# Substitutions in a nanobody designed against a HicA toxin

The target is a HicA family addiction module toxin from the Parcubacteria group.

Target sequence: MSRSARITIADCSYQILIRIAKQCGFTLFEGRKHCKVKTRDGRFVTTIPRHNRVKRETARSIIDAMNASGASIRYS

Starting nanobody, numbered sequentially along the chain: QVQLVESGGGLVQAGGSLRLSCAASGRIGSLKVMGWFRQAPGKEREFVAAISWSGGSTYYADSVKGRFTISRDNAKNTVYLQMNSLKPEDTAVYYCAASYVLDGVSDRNTYHYWGQGTQVTVSS

Folding the sequences together gives this model.
């Protein structure tokens, strides 16, 4: 429904990124090492690694991929 | 958020060479890979080559290995495709593409941004 969210990128975790992806209306396919993220019509968006601390660069790329696929996630 | 602009396409005789360029602008700091795909009439868009943003790893379709070279100029945020020993079978529209994900570099569905395409025609 809502494709908007805010996040502090420095302390991102798998659980935070998963929560944001769900909030933005993406479909999630969780696996052992990562979660695959797709749009509701099945187009690939990104993968989210299952880490308690996701590196800042990785989190930024994940969020930018979601925004390129229709989300409006603001981060600092 | 990212704009890709291709240049360098044209008409060339078999055995000739062309160099394609793709300039990236916008929110490019999180990109992981840039690459080239091509589409001939009546065919699906197919992978040609890709280069990772970090580390510079290169990837090629078997059909172009040894003839095409992908490279980049980070200062200009530009990726190049040097195409040597061109064949009529290389005739296609060539598209630049960019992705925030490094997994699946040969899969067109993993790329988030596309250029407008540039025509390459190789005459016999």
């Amino acid at each position: 429904m809502s494709r908007s969210a805010r996040i502090t990128i420095a302390d991102c975790s798998y659980q935070i990124l998963i929560r944001i992806a769900k909030q933005c209306g993406f479909t999630l396919f969780e696996g052992r090492k990562h979660c695959k993220v797709k749009t509701r019509d099945g187009r690939f968006v990104t993968t989210i690694p299952r880490h308690n601390r996701v590196k800042r660069e990785t989190a930024r790329s994940i969020i930018d991929a979601m925004n390129a696929s229709g989300a409006s996630i603001r981060y600092s | 958020q990212v704009q890709l602009v291709e240049s360098g396409g044209g008409l060339v005789q078999a055995g000739g060479s062309l160099r394609l360029s793709c300039a990236a602008s916008g929110r490019i700091g999180s990109l992981k890979v840039m690459g080239w795909f091509r589409q001939a009439p009546g065919k699906e868009r197919e992978f040609v080559a890709a280069i990772s943003w970090s580390g510079g790893s290169t990837y090629y379709a078997d059909s172009v290995k040894g003839r095409f070279t992908i490279s980049r100029d980070n200062a200009k945020n530009t990726v190049y495709l040097q195409m040597n020993s061109l064949k009529p079978e290389d005739t296609a529209v060539y598209y630049c593409a960019a992705s925030y994900v490094l997994d699946g570099v040969s899969d067109r569905n993993t790329y988030h941004y596309w250029g407008q395409g540039t025509q390459v025609t190789v005459s016999s």

All structures and binding outcomes described here are computer predictions rather than measurements.

## K32H and Y100H

In the starting nanobody, our first baseline, K32 of CDR1 grazes target S61, while Y100 of CDR3 rests against target S61, D64 and A65. With histidine at both positions, the mutant comes out behind in the prediction and is dropped. H32 hydrogen-bonds to S61, but the smaller ring of H100 no longer reaches that residue. The new bond may not repay the lost packing.

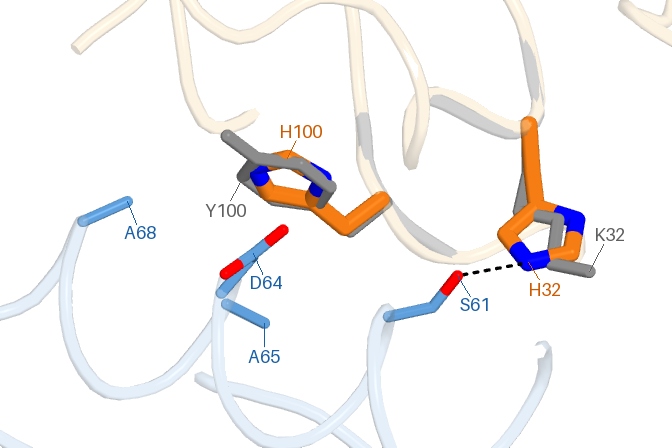
Y100H and K32H near target S61, D64, A65 and A68, with old side chains gray, new ones orange and target residues blue. Only one of the repeated predictions is pictured each time, with dashes for its possible hydrogen bonds; the text follows the consensus of the predictions, so the two can differ.

## N109F and T110Y

Both substitutions lie in CDR3, where N109 brushes target F44 and T110 packs against it. The prediction puts this mutant ahead, making it the baseline. F109 still only brushes F44, but Y110 keeps the packing and hydrogen-bonds to target K36. Elsewhere, binder D103 gains a hydrogen bond to target T47, and binder Y113 loosens from target A68. Tyrosine's longer reach and hydroxyl plausibly help, though F109 may contribute too.

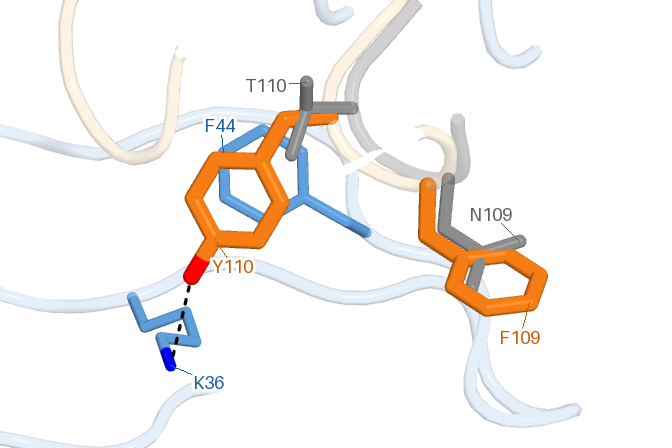
T110Y and N109F beside target K36 and F44.

## S30K and Y100W

Binder S30 nestles against target S61 and D64, with a backbone hydrogen bond to the former and a hydrogen bond to the latter. Y100 lies against the same helix. This mutant falls far behind in the prediction and has no reliable binding pose. Both replacements are larger and may crowd the helix.

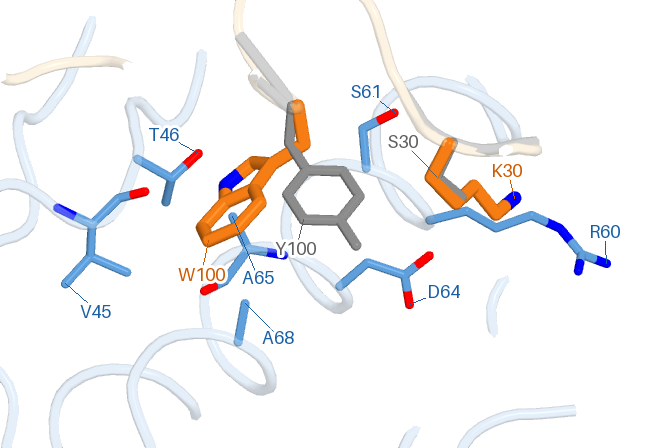
Y100W and S30K overlaid on the baseline pose, near target R60, S61, D64 and A65.

## V101T and Y113W

In CDR3, V101 packs against target F44 and T46, and Y113 just reaches target A68. The pair comes out far behind, with no convincing predicted complex. Threonine is about the size of valine, so the bulky tryptophan is a suspect, although added polarity at 101 could also matter.

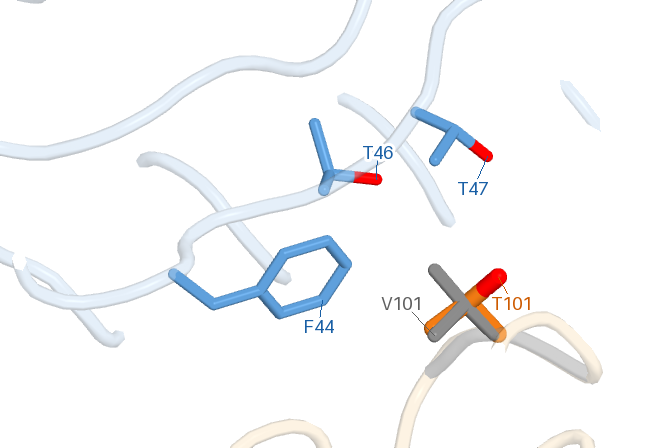
V101T overlaid on the baseline pose, beside target F44, T46 and T47.

## R27H and Y110W

R27 of CDR1 forms a salt bridge with target D64 and a hydrogen bond with target Y75, while binder Y110 engages target K36 and F44. The mutant lands far behind in the prediction, its placement uncertain. Histidine lacks arginine's reach and dependable charge, and tryptophan lacks tyrosine's hydroxyl, so either could be responsible.

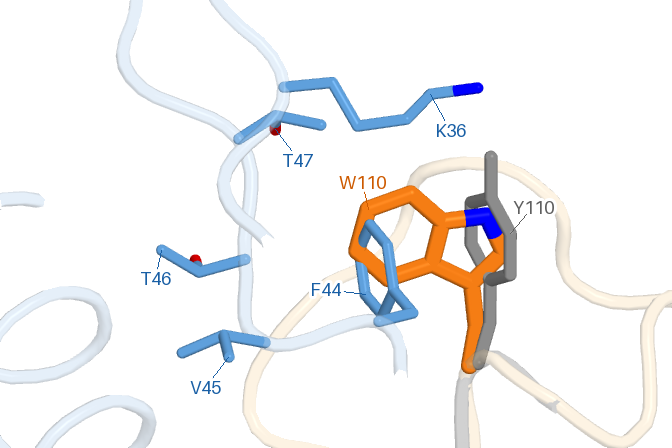
Y110W overlaid on the baseline pose, near target K36, F44 and T47.

## V101T and H112N

V101 sits against target F44 and T46. H112, also in CDR3, hydrogen-bonds to the backbone of target V45 and touches target A65. This combination comes out ahead in the prediction and becomes the baseline.

T101 packs on F44 and T47 and hydrogen-bonds to T47, while N112 bonds to the backbone of F44 and V45. Binder K32 gains a hydrogen bond to target T58, and binder D103 settles against target H34 and T47, although Y100 leaves S61. Small polar side chains seem to suit this strand and its neighboring loop. Since T101 is tolerated here, the earlier setback probably involved Y113W.

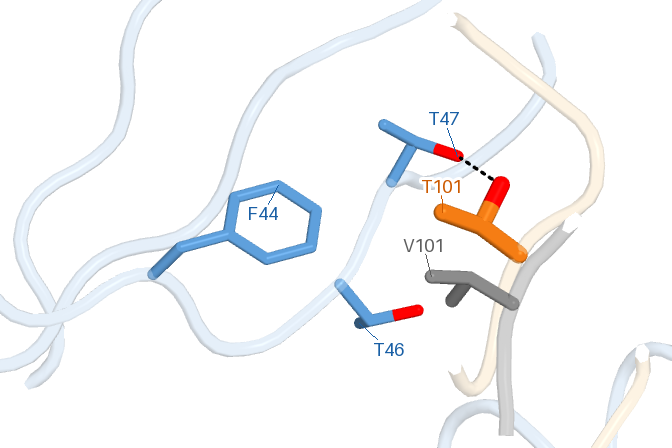
V101T beside target F44, T46 and T47.

## I28T, G29F and W53L

I28 and G29 in CDR1 and W53 in CDR2 have no lasting contact with the target. In the prediction the triple mutant moves ahead, and all three substitutions are carried forward. T28 and L53 still make no steady contact, but F29 packs against target R60. An aromatic ring pairs well with arginine, which may explain the gain, though indirect effects of the other two remain possible.

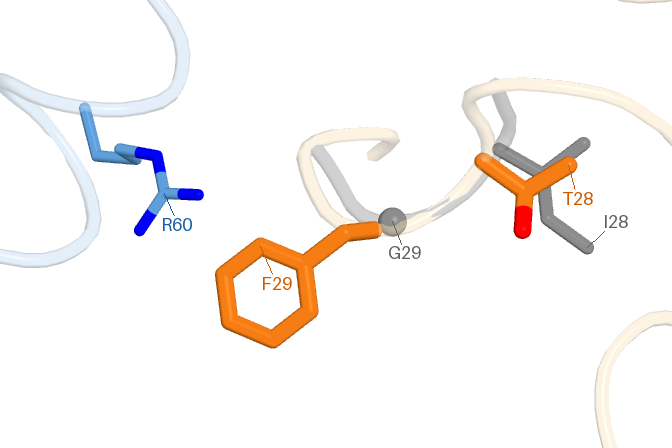
G29F and I28T near target R60.

## S30K, D103W and Y110K

Binder S30 bonds to target S61 and D64, D103 lies against target H34 and T47, and Y110 now packs on target K36, F44 and T47. The mutant finishes far behind in the prediction, without a trustworthy pose. Lysine at 110 would put like charges together near K36, and the other substitutions add bulk where small residues made hydrogen bonds.

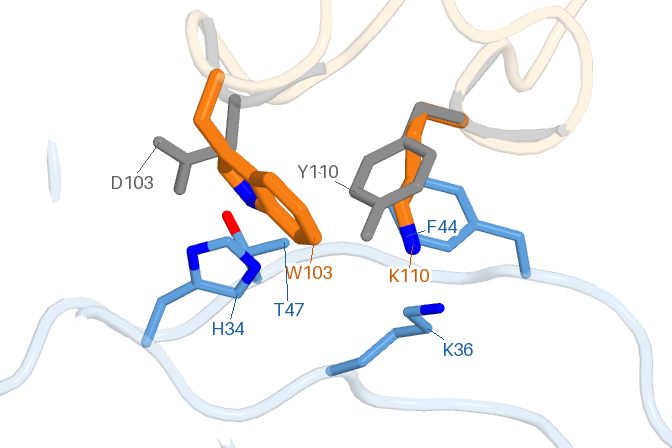
D103W and Y110K overlaid on the baseline pose, near target H34, K36, F44 and T47.

## T101P and Y110M

Binder T101 hydrogen-bonds to target T47, and both it and Y110 pack on F44 and T47. The prediction leaves this mutant far behind. P101 touches F44, T46 and T47 but loses the hydrogen bond, and M110 keeps K36 and F44 but misses T47. Binder K32 also loses hold of target T58 and S61. Nonpolar packing alone seems insufficient, and proline may alter the loop's shape.

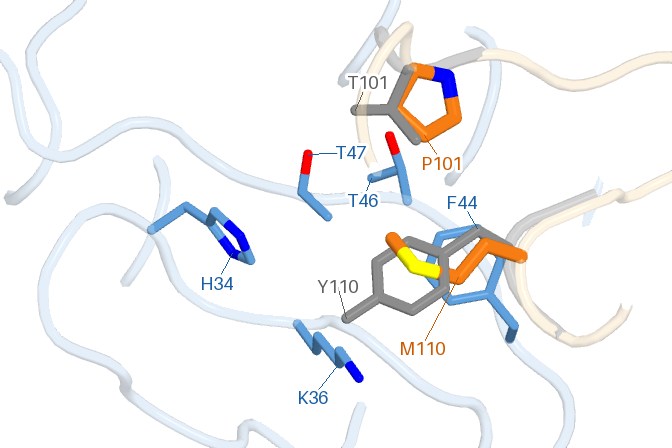
Y110M and T101P near target K36, F44, T46 and T47.

## F29H, F109L and Y111L

Binder F29 leans on target R60, while F109 and Y111 of CDR3 only skim target F44. Replacing all three puts the mutant far behind, with no dependable predicted pose. Histidine may be a poorer partner for R60. The light contacts at 109 and 111 explain little, though those rings could support the loop itself.

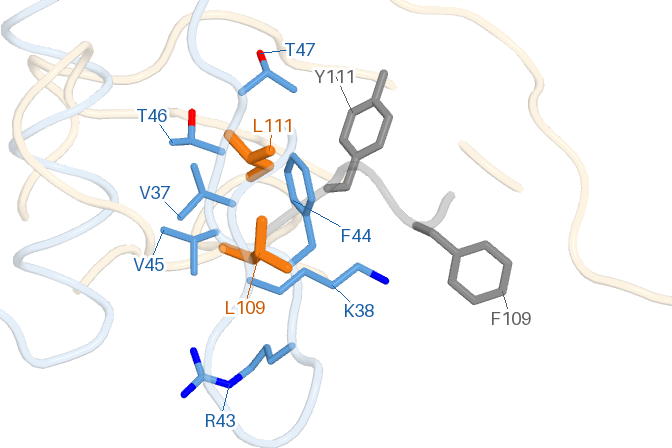
F109L and Y111L overlaid on the baseline pose, near target K38, R43 and F44.

## K32D, F109I and Y110R

Binder K32 hydrogen-bonds to target T58 and packs on T58 and S61. F109 grazes target F44, and Y110 covers K36, F44 and T47. This mutant also comes out far behind in the prediction, and its pose is unresolved. Aspartate may be too short to reach T58, while arginine could repel K36.

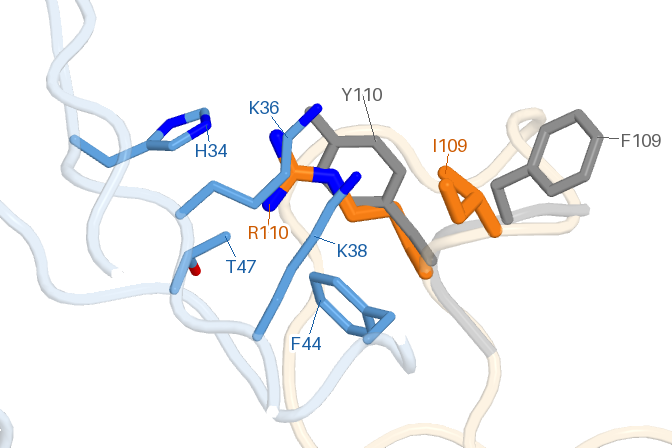
Y110R and F109I overlaid on the baseline pose, near target K36, K38, F44 and T47.

## S30N and K32D

These CDR1 residues grip the target helix, S30 at S61 and D64, and K32 at T58 and S61. The predicted outcome is far behind the baseline, with no credible placement. Asparagine may fit poorly in serine's space, and aspartate brings negative charge toward a helix carrying E57 and D64.

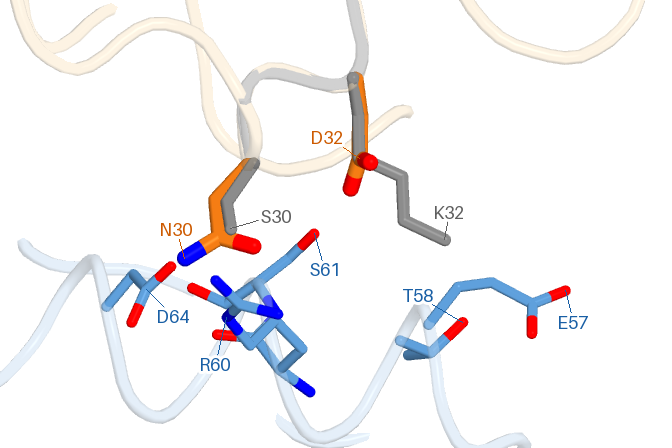
S30N and K32D overlaid on the baseline pose, near target E57, T58, S61 and D64.

## Y110W and Y113R

Binder Y110 spans target K36, F44 and T47, whereas Y113 hardly meets target A68. Far behind in the prediction, the mutant finds no settled pose. Tryptophan at 110 has now fared badly with different partners, suggesting its double ring is too broad, though R113 may share the blame.

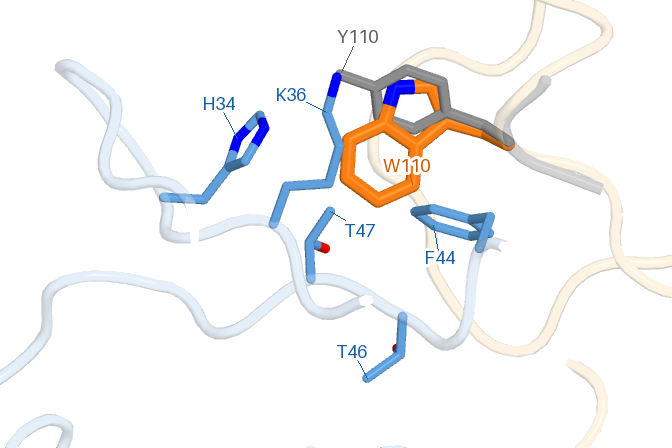
Y110W overlaid on the baseline pose, near target K36, F44 and T47.

## K32L, Y110L and N112L

Binder K32 bonds to target T58, Y110 lies across K36, F44 and T47, and N112 bonds to the V45 backbone. With leucine at each, the mutant drops far behind in the prediction and cannot be placed reliably. Leucine's side chain forms no hydrogen bonds, so it probably leaves the target's polar groups without partners.

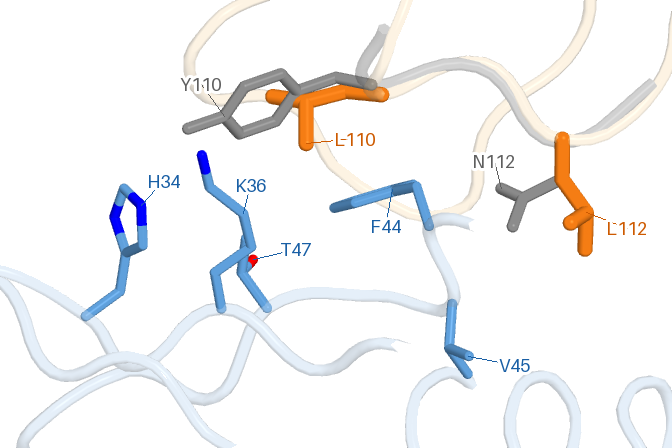
Y110L and N112L overlaid on the baseline pose, near target K36, F44, V45 and T47.

## S30T and D103Q

Binder S30 hydrogen-bonds to target S61 and D64, and D103 to target T47. The mutant comes out behind in the prediction. T30 preserves serine's bonds and also touches target R60. Q103 still packs on H34 and T47 but moves its hydrogen bond to H34, and binder T101 loses its packing on T47. A looser fit around T47 may be the cost.

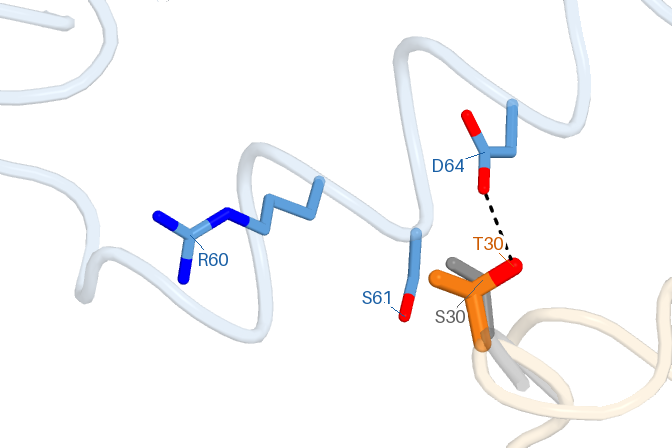
S30T beside target R60, S61 and D64.

## S30A, D103E and N112F

All three original binder residues make hydrogen bonds: S30 to target S61 and D64, D103 to T47, and N112 to the V45 backbone. The prediction places the mutant far behind and yields no clear pose. Alanine and phenylalanine remove polar groups, while glutamate keeps the charge but may overshoot T47.

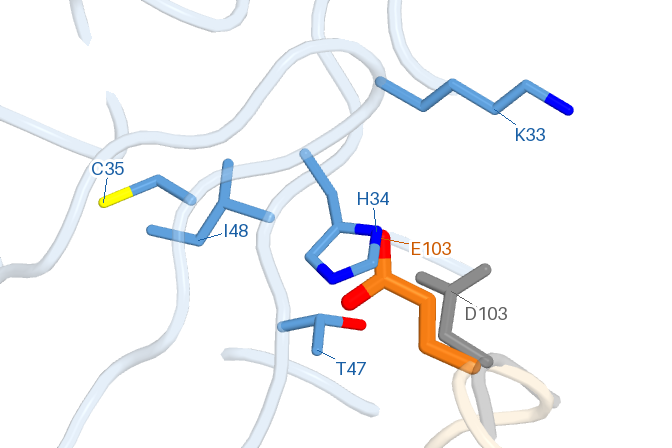
D103E overlaid on the baseline pose, near target K33, H34 and T47.

## T101L and Y110W

Binder T101 and Y110 share target F44 and T47, with T101 hydrogen-bonding to the latter. This pair trails far behind in the prediction, with its binding position in doubt. Leucine gives up the hydroxyl, and enlarging both residues probably crowds their shared patch.

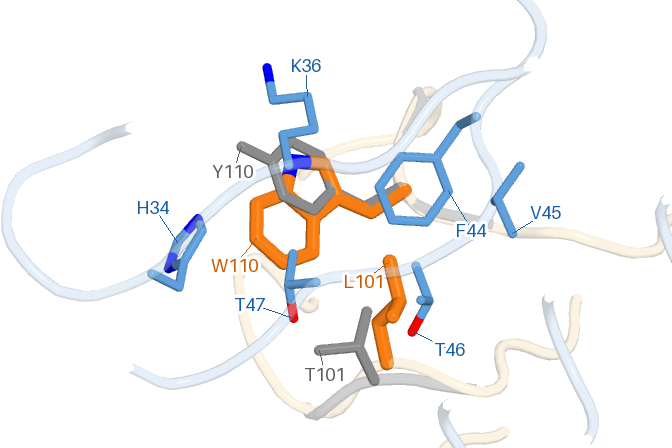
Y110W and T101L overlaid on the baseline pose, near target K36, F44, T46 and T47.

## G55D and Y110T

G55 in CDR2 makes no steady target contact, while Y110 packs on target K36, F44 and T47. The mutant comes out behind in the prediction. D55 makes no steady contact either, T110 retains only F44, and binder T101 loses packing on T47. This supports a role for tyrosine's reach, although an indirect cost of D55 is possible.

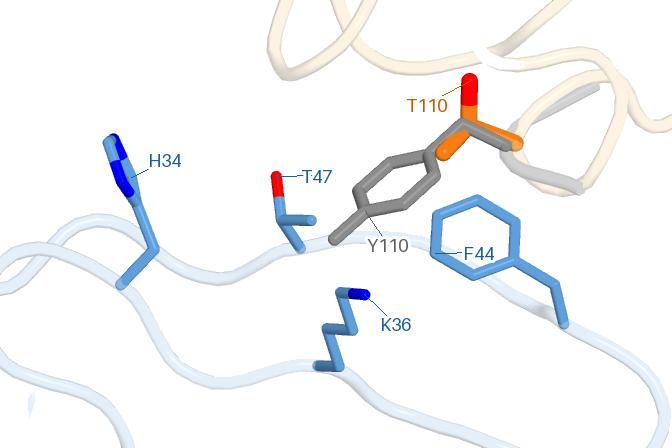
Y110T near target H34, K36, F44 and T47.

## The resulting design

The best design is the last baseline, carrying I28T, G29F, W53L, V101T, N109F, T110Y and H112N. It comes out far ahead of the starting nanobody in the prediction, with a confidently modelled interface.

Final sequence: QVQLVESGGGLVQAGGSLRLSCAASGRTFSLKVMGWFRQAPGKEREFVAAISLSGGSTYYADSVKGRFTISRDNAKNTVYLQMNSLKPEDTAVYYCAASYTLDGVSDRFYYNYWGQGTQVTVSS

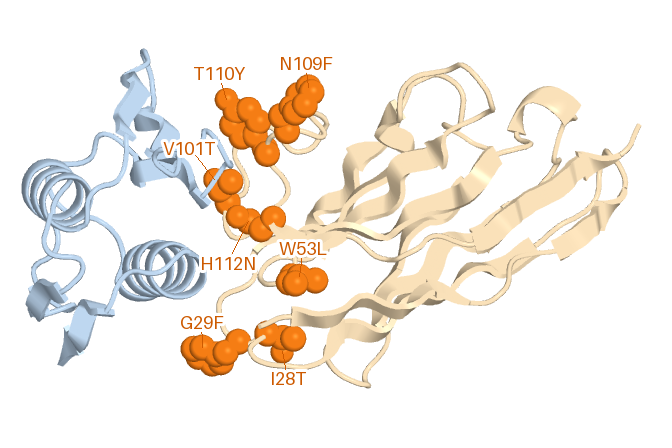
The final complex, with the target pale blue, the binder pale orange and side chains that differ from the start as orange spheres.

## What this target wants from a binder

Along the target helix, the predictions favor an aromatic ring at binder position 29 against R60, a small hydroxyl-bearing residue at 30 for S61 and D64, lysine at 32 reaching T58, and tyrosine at 100 over A65 and A68.

On the neighboring strands and loop, they favor compact hydrogen-bonding side chains: binder T101 and D103 for target T47, and binder N112 for the V45 backbone. Tyrosine at binder position 110, spanning target K36, F44 and T47, is preferred over every alternative tried.

Substitutions were always combined, so individual effects remain inferences. With that caution, the predictions argue against bulk at binder position 30, negative charge at 32, tryptophan or positive charge at 110, and nonpolar replacements for the side chains that supply hydrogen bonds.